# Swaps in an antibody Fv modelled against trigger factor

The binder covers a patch of β-strands and adjoining loops on trigger factor from Pseudomonadota, a surface that mixes hydrophobic side chains with polar and charged ones. Nothing here is assayed: all structures and all effects on binding are model predictions.

The target sequence, possibly a single domain: MNAQHPVPPARKLADFEGHWSLTRDIVHENGPPAFFEGEAHWTPQGDNLAYLEAGLLTVKGLAPIQGERRYLWGPDLTVYFEDGRVFHHVPARGGPVSHWCDPDQYDGRYDFTHWPSFEVEWQVSGPRKAYRMTSTYRRV

The starting antibody Fv: VH: QVQLQQSGAELVRPGASVTLSCKASGYTFTAYLMHWVKQTPVHGLEWIGTIAPKNGEAAYNQKFKGKAILTAGKSSSTAYMELRSLTSEDSAVYYCTGWFIFGDYWGQGTLVTVSA VL: DVVMTQTPLSLPVSLGDQASISCRSSQSLVLFDGENILHWYLQKPGQSPNLLIYKATNRDSGVPDRFSGSGSGTDFTLKISRVEAEDLGVYFCSQVLYLPLTFGGGTKLEIK

This is the structural model for those sequences.
Amino acid sequence: MNAQHPVPPARKLADFEGHWSLTRDIVHENGPPAFFEGEAHWTPQGDNLAYLEAGLLTVKGLAPIQGERRYLWGPDLTVYFEDGRVFHHVPARGGPVSHWCDPDQYDGRYDFTHWPSFEVEWQVSGPRKAYRMTSTYRRV
Amino acid sequence: QVQLQQSGAELVRPGASVTLSCKASGYTFTAYLMHWVKQTPVHGLEWIGTIAPKNGEAAYNQKFKGKAILTAGKSSSTAYMELRSLTSEDSAVYYCTGWFIFGDYWGQGTLVTVSA
Amino acid sequence: DVVMTQTPLSLPVSLGDQASISCRSSQSLVLFDGENILHWYLQKPGQSPNLLIYKATNRDSGVPDRFSGSGSGTDFTLKISRVEAEDLGVYFCSQVLYLPLTFGGGTKLEIK
């Protein structure tokens, strides 16, 4: 008998377009947990969607830290940095991704099983850092 | 293009109060924190406090609690700082500044002179 | 409070010289992601501070490549490989990781 877990529908670029709330829990091996709260937007740019997230990182004992990230998402769900280098390819049904950014390894996973809400997890491992981020997107 | 345009120089008497303004343009005012910084020859640059324009919450350097009051007008994209019970030690140049993790923007500064 | 100590306080140079400015913090400025939350500014005469280097090593847009930042944790250095006349002014480091936000006392770069 195959597993009873349903196979998620394949996502397409247009599914992401619009305005999303974003929360992110960050767990560091040797430090206090961190929390990011903000918004994410996928907006049309030619055949692509321009991704922008902006918000505030809070960590106990630290100043609030403004955060912003920008990427470009292509029709095949390839995610690019602003300079055109490939970051990763989003699996259309969710699942694992990876990216090598010398000297750090980024291992991620997309989970679309609760669409239109979805999660993205990243495990970052390197000589000077080790942490896990779990980002939750919800339509606004 | 991001700009922070501060109000003009102030000449005020001891014991009075003054309100400085900082009008932001070229970005989404409510999406970013606004900081206020004091500069004097004796103490250099000192952080006064920070306001989140989205909800009006502010955090203050303990040195400036009771001296400075930070507010923001969302519809006018303007941050304000009231300085209370002025003394000669409050004579300084005051900056508003927006700090991003990859860069920042500073207003041109407002000179406050407290003189009898 | 995180104390930011800059040395030297005054740095007389000739045009074309290399200049080196040190900034030391009383606590580590490393965030959990490995980034150093330390910035360098130049305040030219009559102007507001302008960002040069953010997160210890990254040049702001339009900053010439003769400026470089290095260091990690508590010890940071700003270098100017060939000083030009427009580089004159006061250089500040700042940390924005801990409240209260704090600045170094400044280094005045001036021509001999």

Binder residues are marked HC (heavy chain) or LC (light chain), and unmarked residues belong to the target. Numbering is sequential along each chain and follows no antibody scheme.

At the start, HC CDR-H1 and CDR-H3 lie along the strand carrying Gln66 and Glu68. LC CDR-L3 meets the loop at Leu62 and Ala63, and LC Phe32 of CDR-L1 sits among Ile26, His28, Ala34, Leu57 and Tyr131. Each step is compared with the baseline, the best design up to that point.

## Step 1: HC Ile101Ser/LC Val30Glu/LC Leu97Phe

With these three swaps, predicted affinity worsens, and the baseline stands. In the baseline, HC Ile101 rests against Gly67, LC Val30 has no stable contact, and LC Leu97 touches Leu62 while forming a backbone hydrogen bond with Ala63. The variant cannot be placed reliably on the target, so its contacts are unknown and no single swap can be blamed.

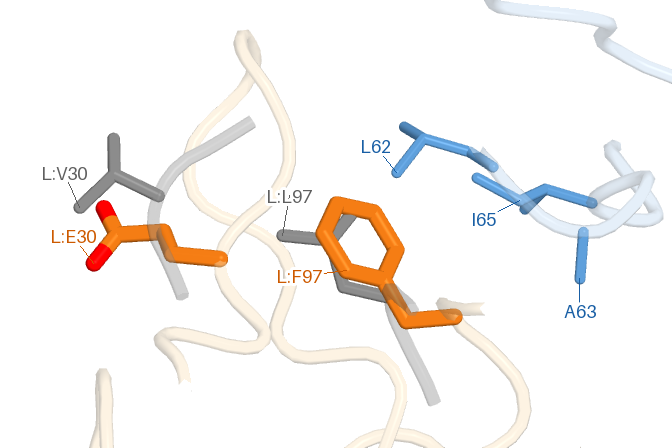
LC Leu97Phe and LC Val30Glu with target Leu62, Ala63 and Ile65, showing old side chains in gray, new ones in orange and target residues in blue. Only one of the repeated predictions is pictured each time, with dashes for its possible hydrogen bonds; some don't hold up in repeat predictions, and the text doesn't count them.

## Step 2: HC Tyr32Lys/LC Phe32Leu/LC Tyr98Leu

With this set, the binder's modelled hold loosens sharply, and the swaps are dropped. Three aromatic rings go at once: HC Tyr32 lies against Gln66 and hydrogen-bonds to Glu68, LC Phe32 fills the largely hydrophobic site around Ile26 and Leu57, and LC Tyr98 covers Leu62. No dependable binding arrangement emerges. Lysine and leucine may be unable to replace those broad, flat contact surfaces.

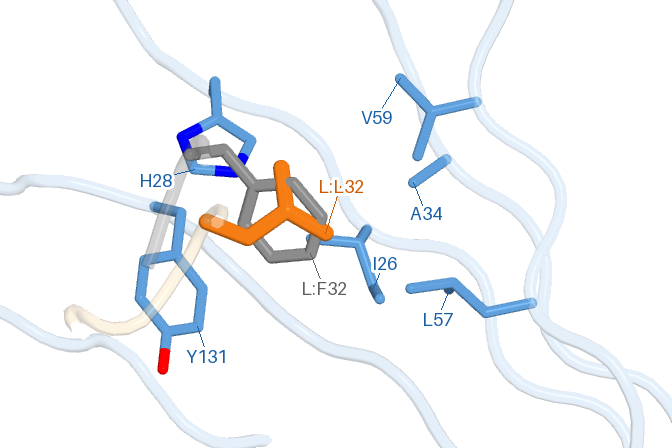
LC Phe32Leu with target Ile26, His28, Ala34, Leu57, Val59 and Tyr131.

## Step 3: LC Phe32Tyr/LC Leu97Trp

For this variant, computed affinity declines steeply, leaving the baseline in place. Tyrosine adds a hydroxyl to the ring that sits by Ile26 and Leu57, and tryptophan puts a much larger group beside Leu62. A buried hydroxyl without a partner, or crowding at the loop, could be responsible, but the complex is too uncertain to tell.

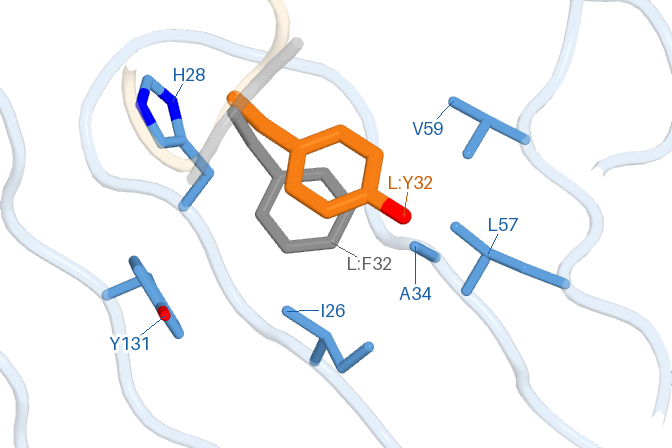
LC Phe32Tyr, laid onto the earlier design's pose, with target Ile26, His28, Ala34, Leu57, Val59 and Tyr131.

## Step 4: LC Ile37Phe

The LC Ile37Phe variant is predicted to bind better and becomes the baseline. Isoleucine at this CDR-L1 position makes no lasting contact, whereas phenylalanine reaches Ile65. The longer side chain probably closes a gap and shields more of that hydrophobic residue from water. As the only change, this swap earns the credit.

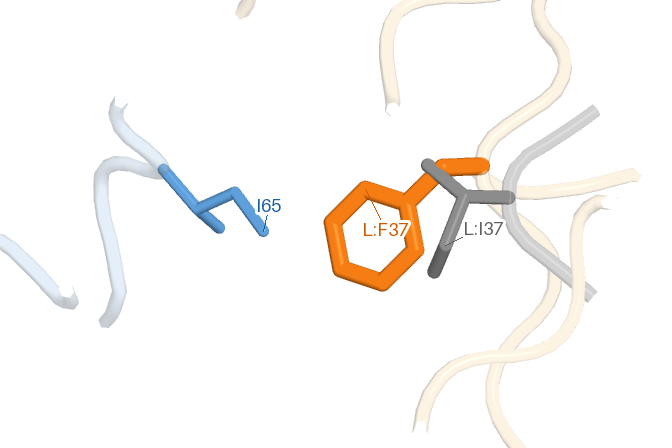
LC Ile37Phe with target Ile65.

## Step 5: HC Leu33Pro

Applied to the new baseline, HC Leu33Pro is predicted to be highly detrimental and is discarded. The leucine contacts Leu56, Pro64 and Gln66 and forms a backbone hydrogen bond with Gln66; with proline, no credible placement is found. Proline lacks a backbone NH, restricts the loop and has a shorter reach, any of which could undo this attachment to the strand.

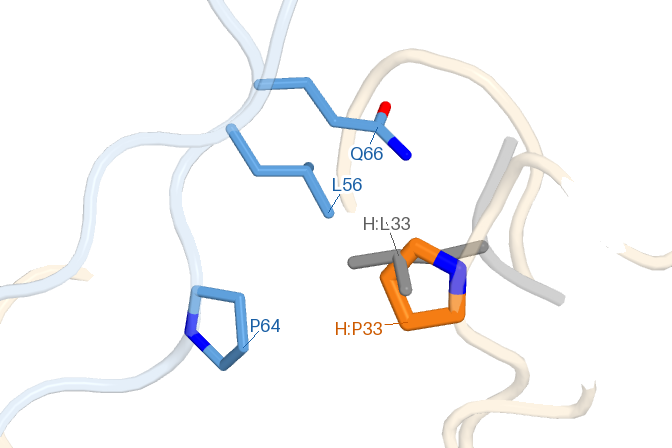
HC Leu33Pro with target Leu56, Pro64 and Gln66.

## Step 6: HC Tyr32Thr

The binder is changed by HC Tyr32Thr, and a large impairment of binding is predicted. Tyrosine, which is retained, lies against Gln66, while threonine only grazes it. A short, branched side chain apparently cannot cover the strand as the ring does.

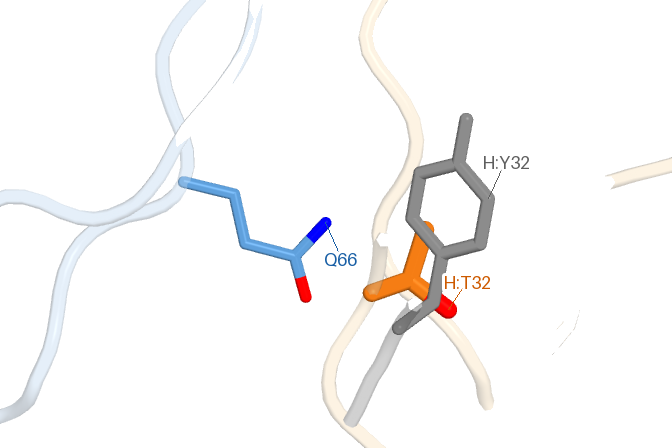
HC Tyr32Thr with target Gln66.

## Step 7: HC Trp99Glu/HC Phe100Ser/HC Ile101Ser

With these three CDR-H3 swaps, predicted affinity improves, and all enter the baseline. Before the change, HC Trp99 and HC Ile101 only brush Gln66, and HC Phe100 leans on Glu68. Afterwards, HC Glu99 and HC Ser100 each form a backbone hydrogen bond with Gln66, while HC Ser101 stays marginal. Shedding hydrophobic bulk may let the loop settle against this polar stretch, though the individual contributions are unresolved.

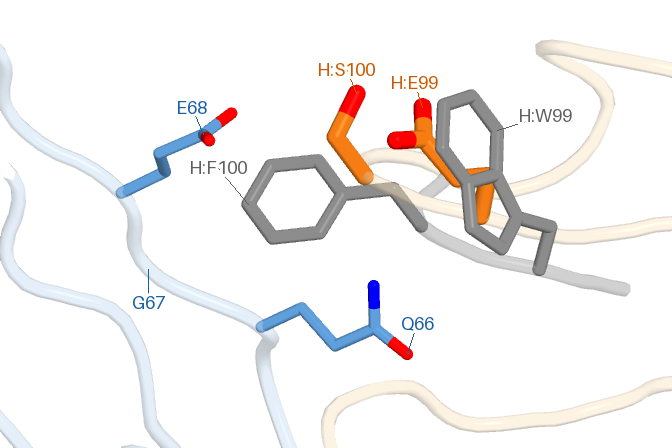
HC Phe100Ser and HC Trp99Glu with target Gln66, Gly67 and Glu68.

## Step 8: HC Ala31Leu/LC Leu99Tyr

With this pair, the modelled hold tightens, and both swaps are carried forward. HC Ala31 has no persistent contact in the baseline, but leucine reaches Glu39, His41 and Ala54 and forms a backbone hydrogen bond with Gln66. LC Tyr99 keeps the leucine's contact with Ala63 and adds Pro64, whose ring is a natural partner for an aromatic face.

Nearby, HC Tyr32 gains Ala54 and Glu68, while HC Leu33 loses its packing with Pro64 and Gln66, and HC Glu99 loses its hydrogen bond. The wider coverage seems to outweigh these losses.

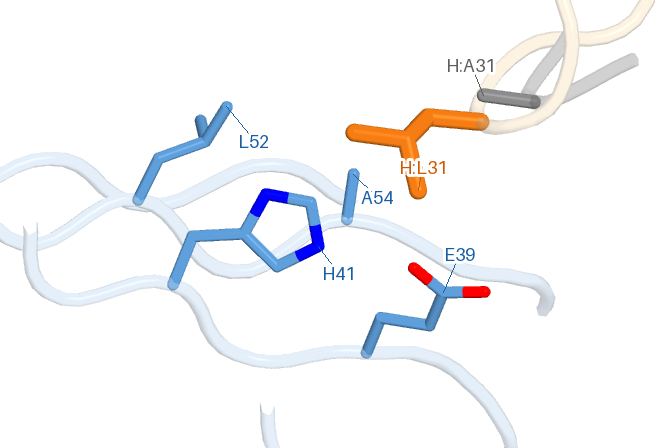
HC Ala31Leu with target Glu39, His41, Leu52 and Ala54.

## Step 9: HC Ala58Thr

For the HC Ala58Thr variant, computed affinity holds about steady, and the baseline keeps alanine. Neither side chain at this CDR-H2 position engages the target consistently, so the added methyl and hydroxyl probably have nothing to act on.

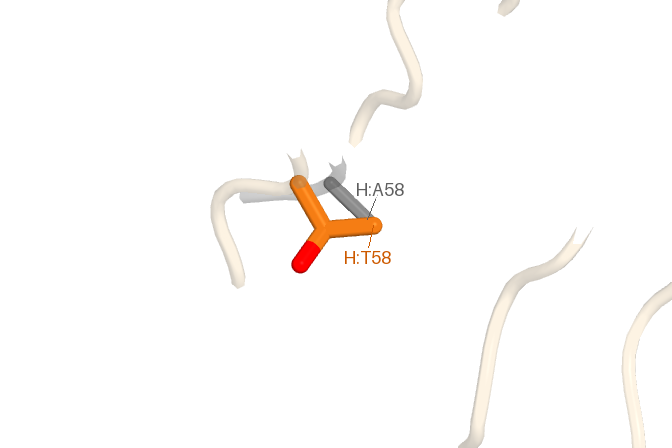
HC Ala58Thr, with no target residue close enough to be drawn.

## Step 10: HC Leu31Asn/LC Tyr99Leu

This variant is predicted to bind worse and is set aside. HC Asn31 keeps none of the leucine's contacts, LC Leu99 retains Ala63 but releases Pro64, and HC Tyr32 loses Ala54 and Glu68. HC Leu33 regains packing with Gln66, and HC Glu99 and HC Ser100 make backbone hydrogen bonds to it, but these evidently do not compensate. The result supports step 8 without separating its two positions.

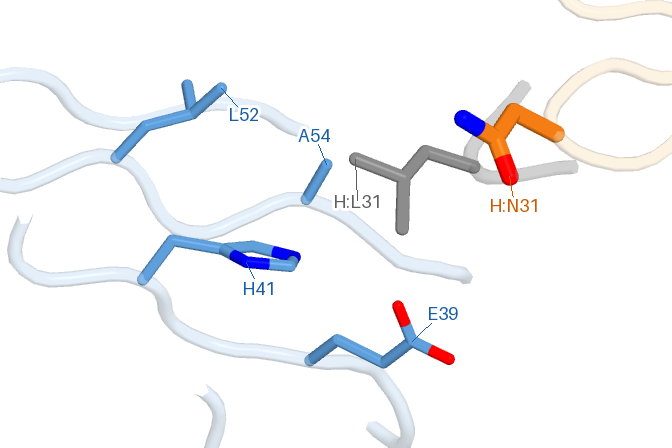
HC Leu31Asn with target Glu39, His41, Leu52 and Ala54.

## Step 11: HC Lys54Asn/LC Leu97Ile/LC Tyr99Phe

Applied together, these swaps are predicted to be detrimental, and none is kept. Neutral HC Asn54 gives up the lysine's salt bridge with Glu39. LC Ile97 preserves the Ile65 contact and the backbone bond to Ala63 but loses Leu62, while LC Phe99 touches Ala63 and Pro64 as tyrosine does. Elsewhere, HC Tyr32 loses packing with Glu68, LC Leu31 with Ile65, and LC Phe32 with Ile26. The first two swaps are the likelier causes, since the third preserves its contacts.

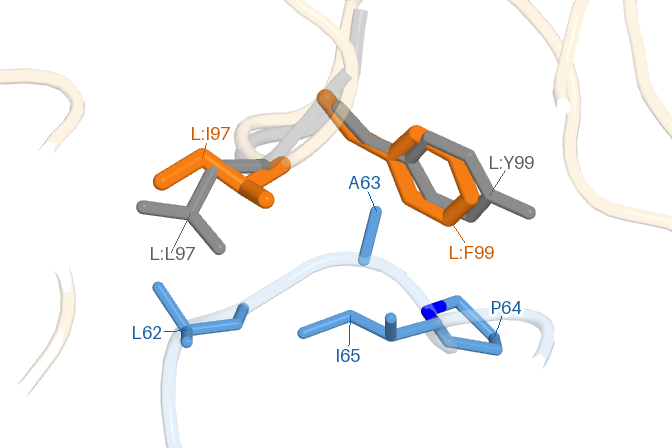
LC Leu97Ile and LC Tyr99Phe with target Leu62, Ala63, Pro64 and Ile65.

## Step 12: HC Tyr32Asn/HC Lys54Tyr/LC Leu97Met

These changes bring a severe predicted impairment, and the baseline is unchanged. HC Asn32 hydrogen-bonds to Gln66 but forfeits the ring's packing across Ala54, Gln66 and Glu68 and its hydrogen bond to Glu68. HC Tyr54 trades the salt bridge for a faint touch on Leu56, and LC Met97 keeps Leu62 and Ala63 but loses Ile65. HC Leu31 also loses Ala54 and its bond to Gln66, although HC Leu33 gains packing there. The damage appears to be spread over several sites.

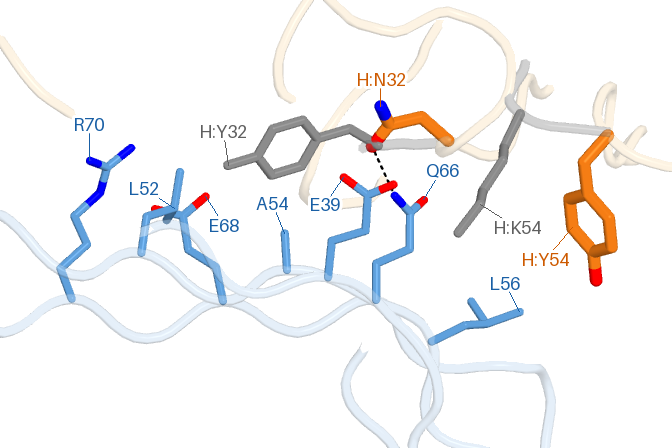
HC Tyr32Asn and HC Lys54Tyr with target Glu39, Ala54, Leu56, Gln66 and Glu68.

## Step 13: HC Tyr32Asp/HC Ser100Arg

With this pair, predicted affinity worsens, and both swaps are dropped. HC Asp32 offers only a hydrogen bond to Gln66 and brings negative charge to a position that faces Glu68 in the baseline. HC Ser100 skims Gln66 and Glu68; arginine could in principle pair with the glutamate but only skims Gln66. HC Leu31 loses Ala54, HC Leu33 its backbone bond, and HC Lys54 its salt bridge, suggesting that the tyrosine may also help position its neighbours.

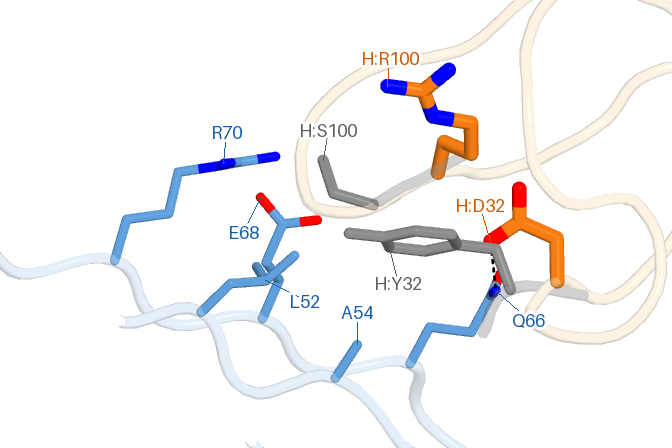
HC Tyr32Asp and HC Ser100Arg with target Leu52, Ala54, Gln66, Glu68 and Arg70.

## Step 14: HC Thr30Lys

With HC Thr30Lys, the modelled hold is essentially unchanged, and threonine stays. The threonine has no regular partner, whereas lysine forms a salt bridge with Glu39. That new contact does not explain the flat result. Possibly Glu39, already paired with HC Lys54, gains little from a second positive charge.

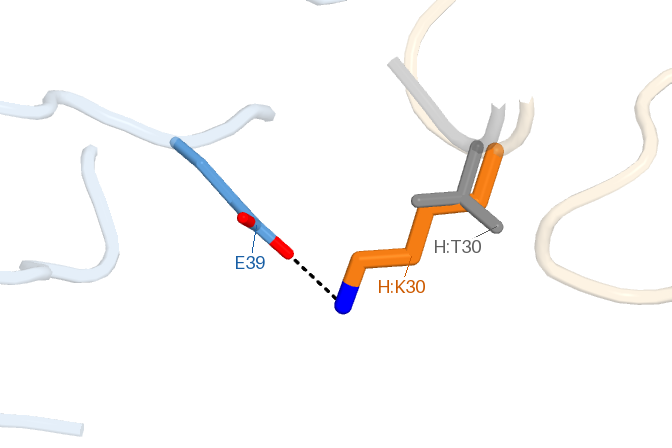
HC Thr30Lys with target Glu39.

## Step 15: HC Leu31Arg/HC Leu33Asp/LC Tyr99Glu

For this variant, computed affinity falls steeply, and the baseline remains. Charged groups replace side chains that cover Glu39, His41 and Ala54 (HC Leu31), Leu56 (HC Leu33), and Ala63 and Pro64 (LC Tyr99). No trustworthy complex results. These surfaces are mostly uncharged, so the cost of stripping water from the new charges is a plausible cause.

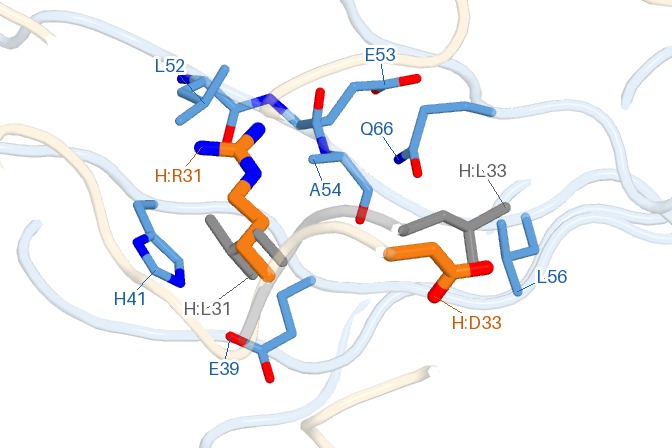
HC Leu31Arg and HC Leu33Asp, laid onto the earlier design's pose, with target Glu39, His41, Ala54, Leu56 and Gln66.

## Step 16: HC Ser100Gly/LC Asp33Tyr/LC Leu97Phe

This variant is predicted to bind much worse and is not adopted. The binder shifts on the target: LC Tyr33 meets Arg69 and Tyr106, where the aspartate lightly touches Lys129 and Tyr131. LC Phe97 keeps Ile65 but loses Leu62 and the backbone bond to Ala63, and HC Gly100 remains as peripheral as serine. HC Leu31 gains Gly38 and HC Leu33 gains Pro64 and Ile65, but HC Tyr32 parts from Glu68 and HC Lys54 from Glu39. The new packing seems a poor exchange for those polar contacts.

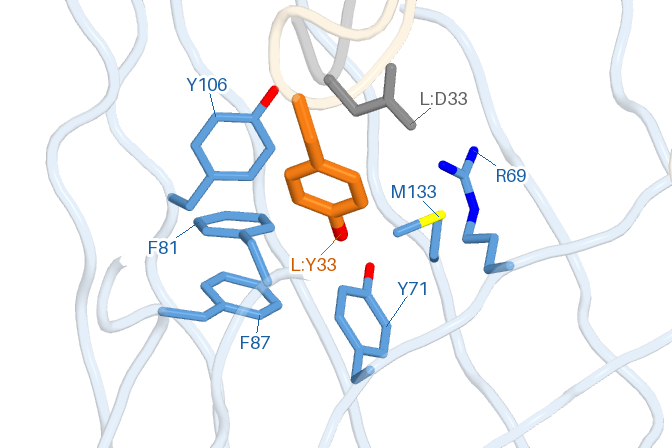
LC Asp33Tyr, with the old binder laid onto the new pose, near target Arg69, Tyr71, Phe81, Phe87, Tyr106 and Met133.

## The resulting design

The best design is the baseline from step 8, carrying HC Ala31Leu/HC Trp99Glu/HC Phe100Ser/HC Ile101Ser/LC Ile37Phe/LC Leu99Tyr. It is predicted to bind far better than the start, although its modelled interface is only moderately certain.

Its sequence: VH: QVQLQQSGAELVRPGASVTLSCKASGYTFTLYLMHWVKQTPVHGLEWIGTIAPKNGEAAYNQKFKGKAILTAGKSSSTAYMELRSLTSEDSAVYYCTGESSFGDYWGQGTLVTVSA VL: DVVMTQTPLSLPVSLGDQASISCRSSQSLVLFDGENFLHWYLQKPGQSPNLLIYKATNRDSGVPDRFSGSGSGTDFTLKISRVEAEDLGVYFCSQVLYYPLTFGGGTKLEIK

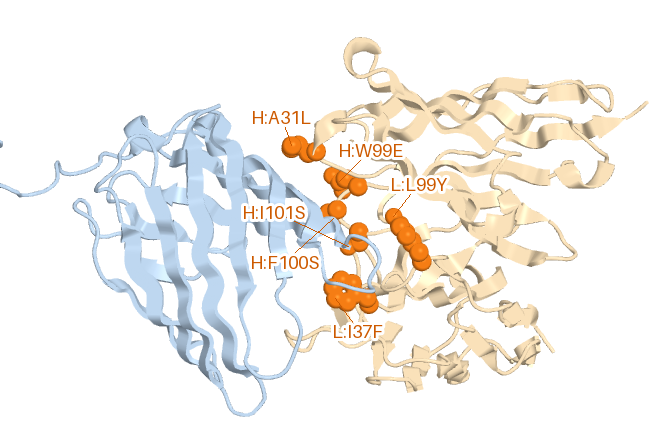
The whole final complex, with the target in pale blue, the binder in pale orange and side chains that differ from the start as orange spheres.

## What the target wants from a binder

Along the strand at Gln66 and Glu68, the predictions favor leucine at HC 31 and HC 33, both with backbone hydrogen bonds to Gln66, flanking tyrosine at HC 32. Single swaps support HC Tyr32 and HC Leu33 directly. They also favor HC Lys54 opposite Glu39 and a less bulky, more polar CDR-H3, although both findings come from combined swaps and HC Glu99 sits near the like charge of Glu68.

From Leu62 to Ile65, the favored partners are hydrophobic or aromatic: LC Leu31, LC Phe37, LC Leu97 with its backbone bond to Ala63, LC Tyr98 and LC Tyr99. LC Phe32 covers the site around Ile26 and Leu57. Every variant replacing LC Phe32 or LC Leu97 fares worse, though always alongside other swaps.

The predictions argue against proline at HC 33, short side chains at HC 32, and loading the hydrophobic contacts with charge. A second lysine beside Glu39, or threonine at the non-contacting HC 58, brings no predicted benefit.